Target, a globin from an unclassified Dyadobacter: MEHVGPTYEQIRLVKREWSFLKNIRAQIIGDVFFGKLLFDYPQTRKSLDRILSDGLTDDPNEGLKNLLGGIISKLDRPDELAAHLQRLASALKTNGFNKVIFRRFAESLIWTLKKAFGYEWPLESELAWMACISAIEFGIFDLQ

Starting antibody Fv: VH: QVQLVQSGAELKKPGASVKLSCKASGYVFELDLVSWVKQATGQGLEWIGEILPEFGLIYYNEKFKGRATLTADKSTSTAYMELRSLRSEDSAVYFCARQHIIRRSDIWGTGTTVTVSS VL: DIQMTQSPSSLSASVGDRVTITCKASDHVGNQLAWYQQKPGQAPRLLISGATNRATGVPSRFSGSGTGKDYTLTISSLQPEDFATYYCQQYGSHPLTFGGGTKVEIK

Numbering runs sequentially along each chain. Antibody residues are marked heavy or light, and all others belong to the target. Every structure and binding effect here is a computational estimate, untested by experiment.

The site was a largely helical surface mixing nonpolar and charged side chains. In the starting model, heavy L33, Y59 and I101 and light H94 gathered around target I28, while heavy I102 lay against target F20, A116 and F117. Heavy E50 formed a salt bridge with R25, and heavy Y59 hydrogen-bonded to D31. Each round mutated the best design so far, the incumbent.

Round 1 tried heavy L31D + L33D, and the predicted affinity fell far below the incumbent's. These CDR-H1 leucines had packed against target K115 and I28, respectively, and the variant had no reliable pose. An aspartate might in principle pair with K115, but burying one against I28 would probably cost hydration with nothing in return.

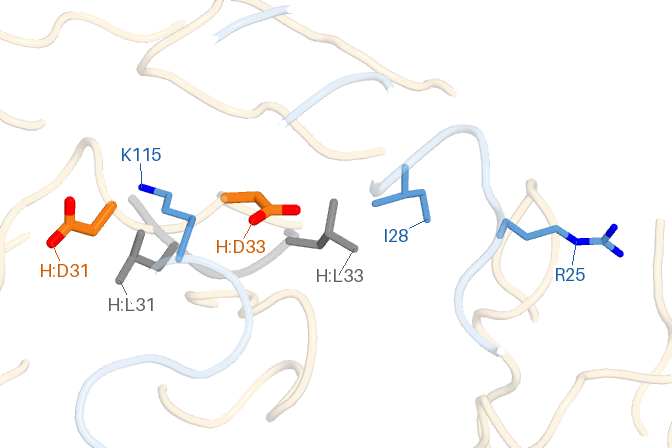
Heavy L31D + L33D near target R25, I28 and K115, with old side chains gray, new ones orange and target residues blue. The close-ups each come from a single predicted structure, whose polar contacts are dashed; a bond that most other predictions lack is treated as absent in the text.

In round 2, heavy L33D + light H94L showed a predicted loss of affinity relative to the incumbent. Both original residues had touched target I28, and again no convincing pose emerged. The repeated aspartate was the natural suspect, although the leucine in CDR-L3 could not be cleared.

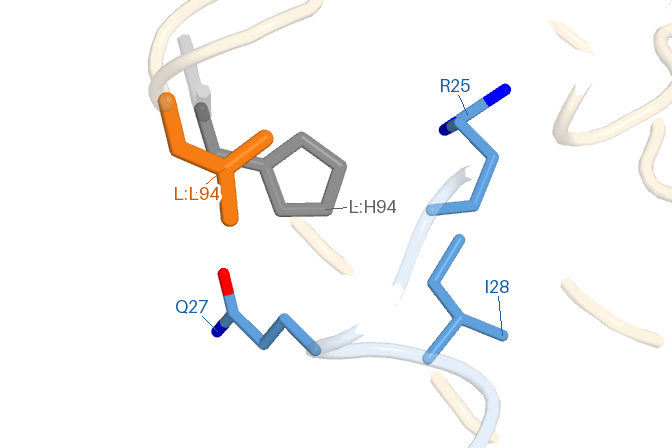
Light H94L, overlaid on the earlier pose, with target R25, Q27 and I28.

Under heavy L33T + light L96P, in round 3, the modelled interface became weaker. Heavy L33 had covered target I28, whereas light L96 only grazed R25. With no dependable pose, I could only guess that threonine offered too little nonpolar surface or that proline disturbed CDR-L3.

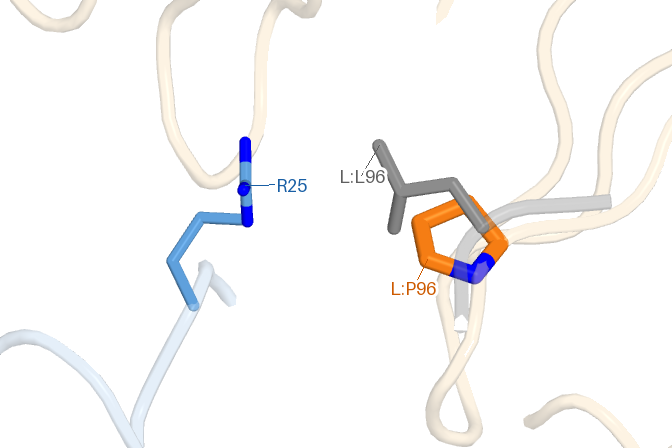
Light L96P, overlaid on the earlier pose, beside target R25.

Round 4 introduced heavy F29Y + light H94T, whose predicted affinity far exceeded the incumbent's, and both were kept. Heavy F29 had made no consistent contact, and the tyrosine just reached target E120. Light T94 traded the histidine's packing on I28 for a hydrogen bond to Q27.

The pose also shifted. Heavy E30 gained a salt bridge to K115, heavy L31 reached A116 and heavy F55 met V32, while contacts with K36 and I29 and that of heavy L57 with V32 lapsed. The benefit may have come from this reseating as much as from either side chain.

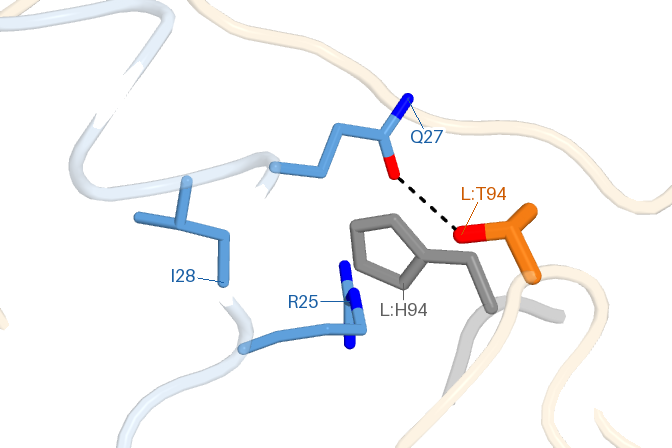
Light H94T with target R25, Q27 and I28.

Compared with the new incumbent, heavy L31F + Y59Q in round 5 showed essentially no change in predicted affinity and was set aside. The phenylalanine kept the leucine's contacts with target K115 and A116 and added I29 and V32. In CDR-H2, however, the glutamine retained only Q27, giving up the tyrosine's packing on I28 and D31 and its hydrogen bond to D31. A gain and a loss may have cancelled.

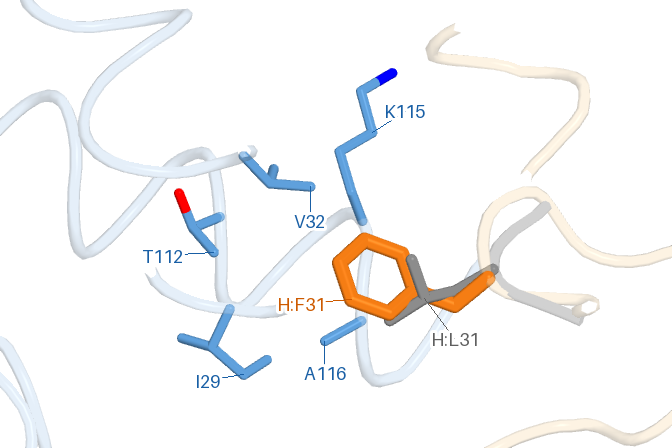
Heavy L31F among target I29, V32, T112, K115 and A116.

With heavy E30R + Y59F in round 6, the computed interface became much weaker, and no pose could be trusted. Arginine put a positive charge where glutamate had paired with target K115, and phenylalanine lacked the hydroxyl that had bonded to D31. Either could have been responsible.

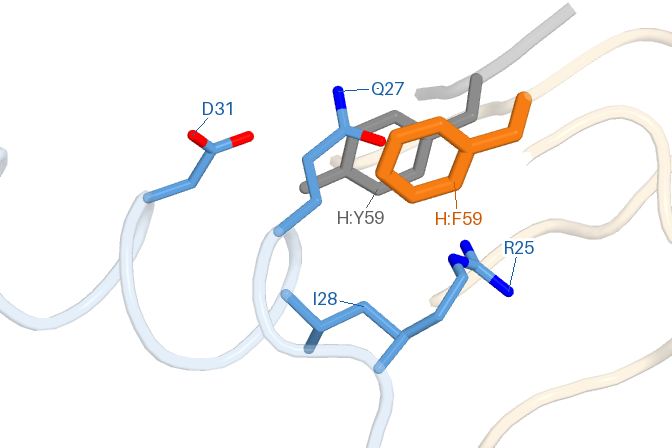
Heavy Y59F with target R25, Q27, I28 and D31.

The affinity predicted for heavy L33V + L52W, in round 7, trailed the incumbent's badly. The tryptophan packed on target I28, which heavy L52 had only brushed, but the shorter valine lost its hold on that residue. Even a new salt bridge from heavy E54 to K115 did not compensate. Being nonpolar may not suffice at heavy 33 without leucine's reach, though the bulky tryptophan could also have been at fault.

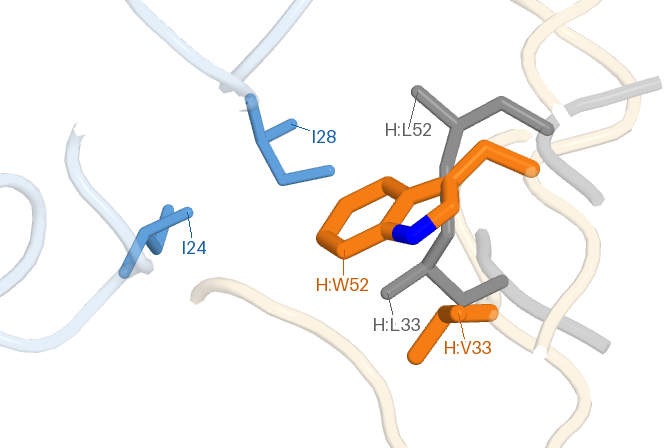
Heavy L52W + L33V beside target I24 and I28.

Round 8 paired heavy E50R + F55S and brought a large predicted loss of affinity, with no credible pose. The first mutation reversed the charge facing target R25. The second removed a ring that had lain across V32, W111 and K115, so repulsion and lost packing were both plausible causes.

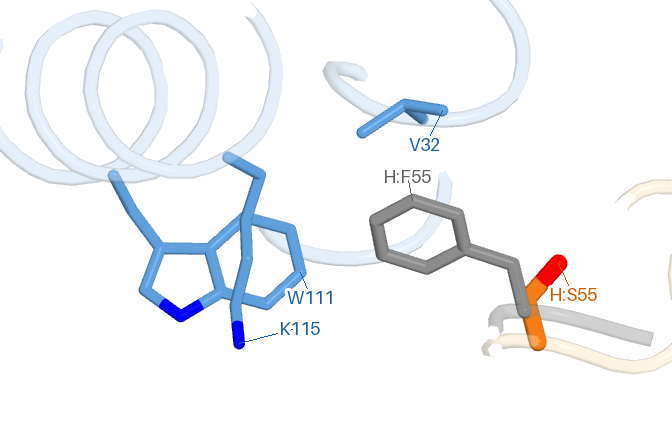
Heavy F55S, overlaid on the earlier pose, with target V32, W111 and K115.

Under heavy L33N + I102L in round 9, the interface was predicted to weaken sharply. The polar asparagine no longer engaged target I28. In CDR-H3, the leucine held A116 and F117 but lost I24, and a salt bridge between heavy R103 and E120 disappeared. Heavy E54 again paired with K115, without rescuing the design.

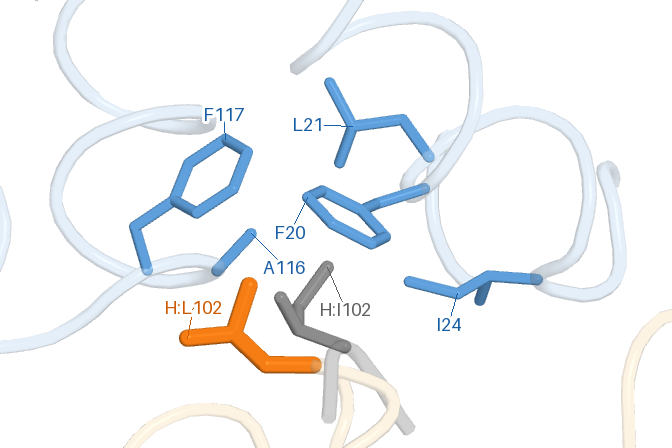
Heavy I102L with target F20, L21, I24, A116 and F117.

In round 10, the predicted affinity of heavy F55Y + R103K roughly equalled the incumbent's, so neither was adopted. Lysine preserved the salt bridge to target E120, suggesting that either positive side chain could serve. Tyrosine stayed on W111 but left V32 and K115, perhaps offset by heavy L31 reaching V32 and heavy Y29 reaching G118.

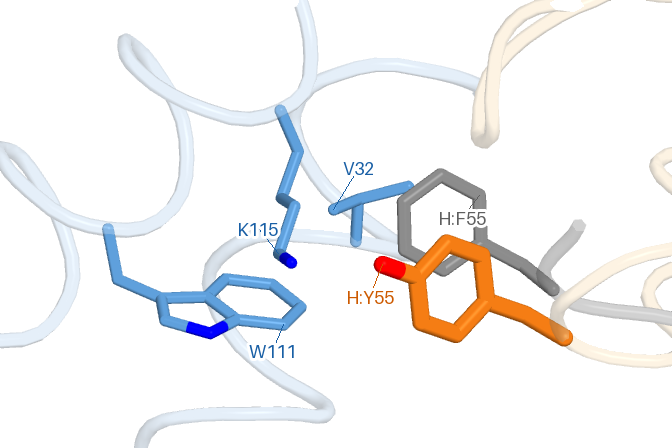
Heavy F55Y with target V32, W111 and K115.

Against the incumbent, heavy I102N + light Q32Y in round 11 showed lower predicted affinity. In CDR-L1, the glutamine had hydrogen-bonded to the backbone of target N23. The tyrosine did more, packing on N23, I24 and R25 and bonding to K65 and the I24 backbone. Meanwhile heavy N102 kept I24 but abandoned A116 and F117, and I suspect that losing this nonpolar contact outweighed the additions.

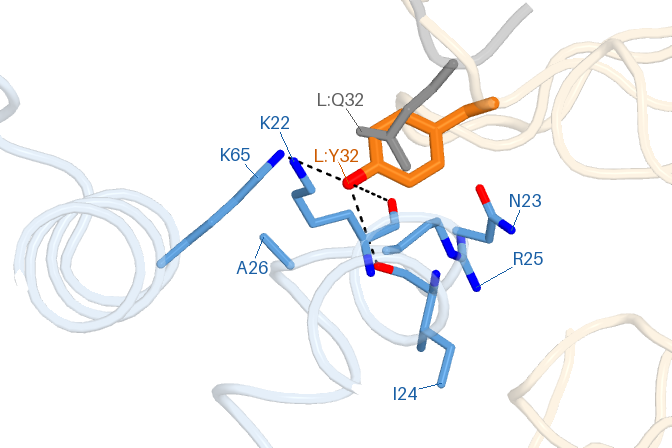
Light Q32Y with target N23, I24, R25 and K65.

Round 12 tried heavy L33R + E50D, under which the modelled interface became far weaker and the pose indeterminate. Arginine brought a long, charged side chain to target I28, near the positive R25. Aspartate kept the glutamate's charge but may have been too short to bridge to R25.

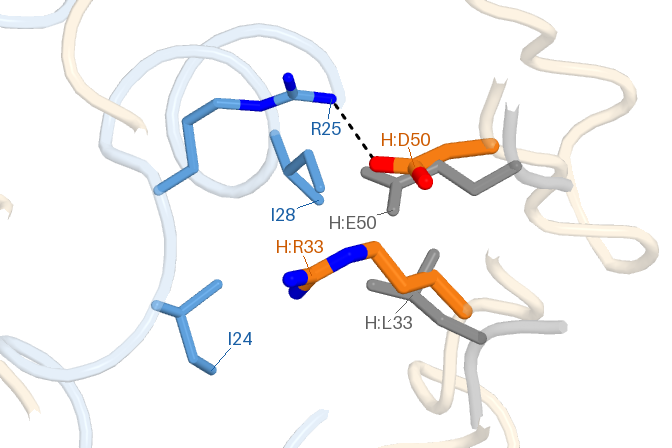
Heavy E50D + L33R near target I24, R25 and I28.

In round 13, heavy I101L + light Q32L gave a predicted affinity above the incumbent's, and the pair was carried forward. Heavy L101 touched both target I24 and I28, where isoleucine had by then touched only I24. Light L32 replaced the hydrogen bond to N23 with packing. Better nonpolar coverage here presumably paid for losses elsewhere: heavy L31 slipped off K115 and A116, and heavy E30 left K115 to sit near the like-charged E120, although the heavy E54 backbone gained a hydrogen bond to K115.

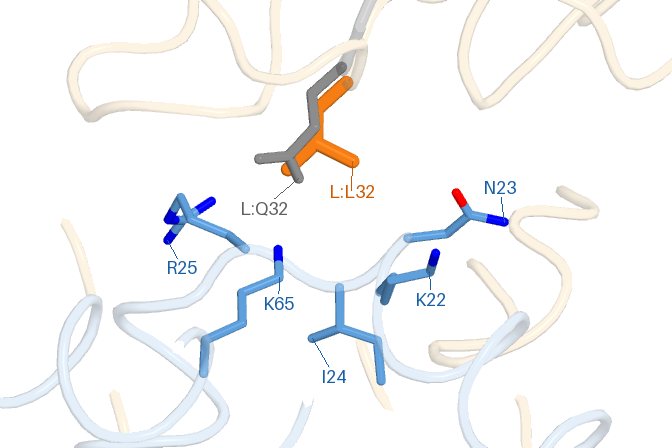
Light Q32L with target N23, I24, R25 and K65.

Relative to that design, heavy L101A + light L32W in round 14 showed a steep drop in predicted affinity. Alanine kept target I24 but could not reach I28. Tryptophan spread from N23 onto I24, R25 and K65 and bonded to the I24 backbone. As in round 11, extra contacts from an aromatic at light 32 failed to offset the accompanying CDR-H3 change, or else the ring carried a cost of its own.

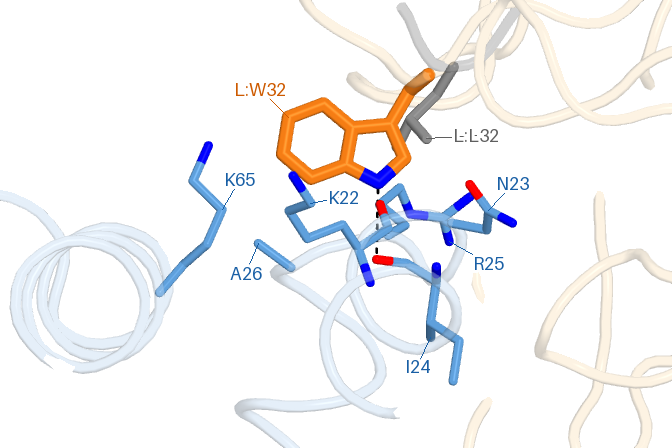
Light L32W with target N23, I24, R25 and K65.

Under heavy L31F + I102V in round 15, the predicted interface became stronger, and both were retained. Heavy L31 had been making no lasting contact, whereas the phenylalanine packed against target I24, I29, V32, K115 and A116. Valine gave up I24 but still covered F20, A116 and F117. Heavy E30 recovered its salt bridge to K115, and heavy Y27 met Y119. The ring's broad packing echoed round 5, this time with heavy Y59 intact, but the valine's share could not be separated out.

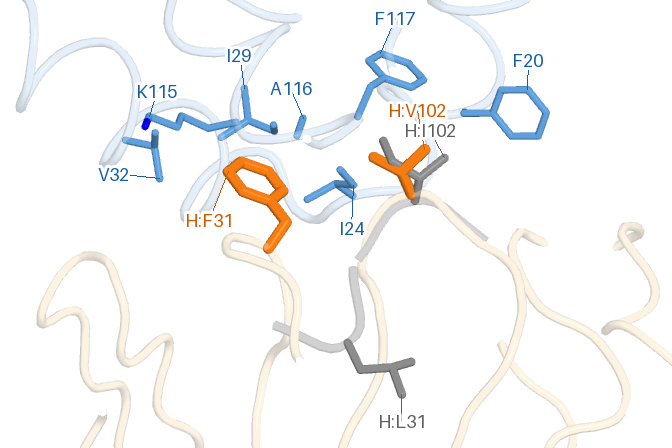
Heavy I102V + L31F among target F20, I24, I29, V32, K115, A116 and F117.

That variant was the best overall, carrying heavy F29Y + L31F + I101L + I102V and light Q32L + H94T. Its predicted binding was far better than the starting design's, and its interface was modelled with confidence.

Final Fv: VH: QVQLVQSGAELKKPGASVKLSCKASGYVYEFDLVSWVKQATGQGLEWIGEILPEFGLIYYNEKFKGRATLTADKSTSTAYMELRSLRSEDSAVYFCARQHLVRRSDIWGTGTTVTVSS VL: DIQMTQSPSSLSASVGDRVTITCKASDHVGNLLAWYQQKPGQAPRLLISGATNRATGVPSRFSGSGTGKDYTLTISSLQPEDFATYYCQQYGSTPLTFGGGTKVEIK

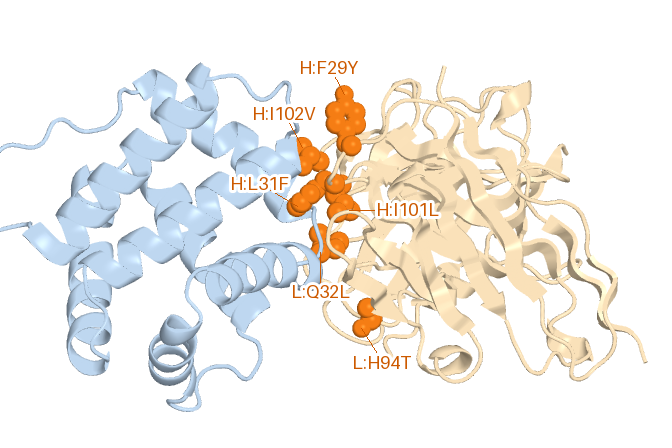
The final complex, with the target pale blue, the antibody pale orange and side chains that differ from the start as orange spheres.

Since mutations always came in pairs, preferences at single positions remain inferences. The predictions favored a nonpolar core supplied mainly by the heavy chain: leucines at heavy 33 and 101 on target I28, phenylalanine at heavy 31 reaching I24, I29 and V32, a compact aliphatic residue at heavy 102 against F20, A116 and F117, and an aromatic at heavy 55 on W111. Around that core they favored complementary polar groups, with heavy E50 facing R25, heavy E30 facing K115, a positive side chain at heavy 103 facing E120, and heavy Y59 and Y29 hydrogen-bonding to D31 and E120. Light L32 rested on N23, while light T94 arrived with a large gain but ended without a clear contact.

The predictions argued against replacing heavy L33, since every variant that did so lost ground. They also disfavored reversing the charges opposite R25 and K115, and giving up CDR-H3 packing in exchange for a large aromatic at light 32.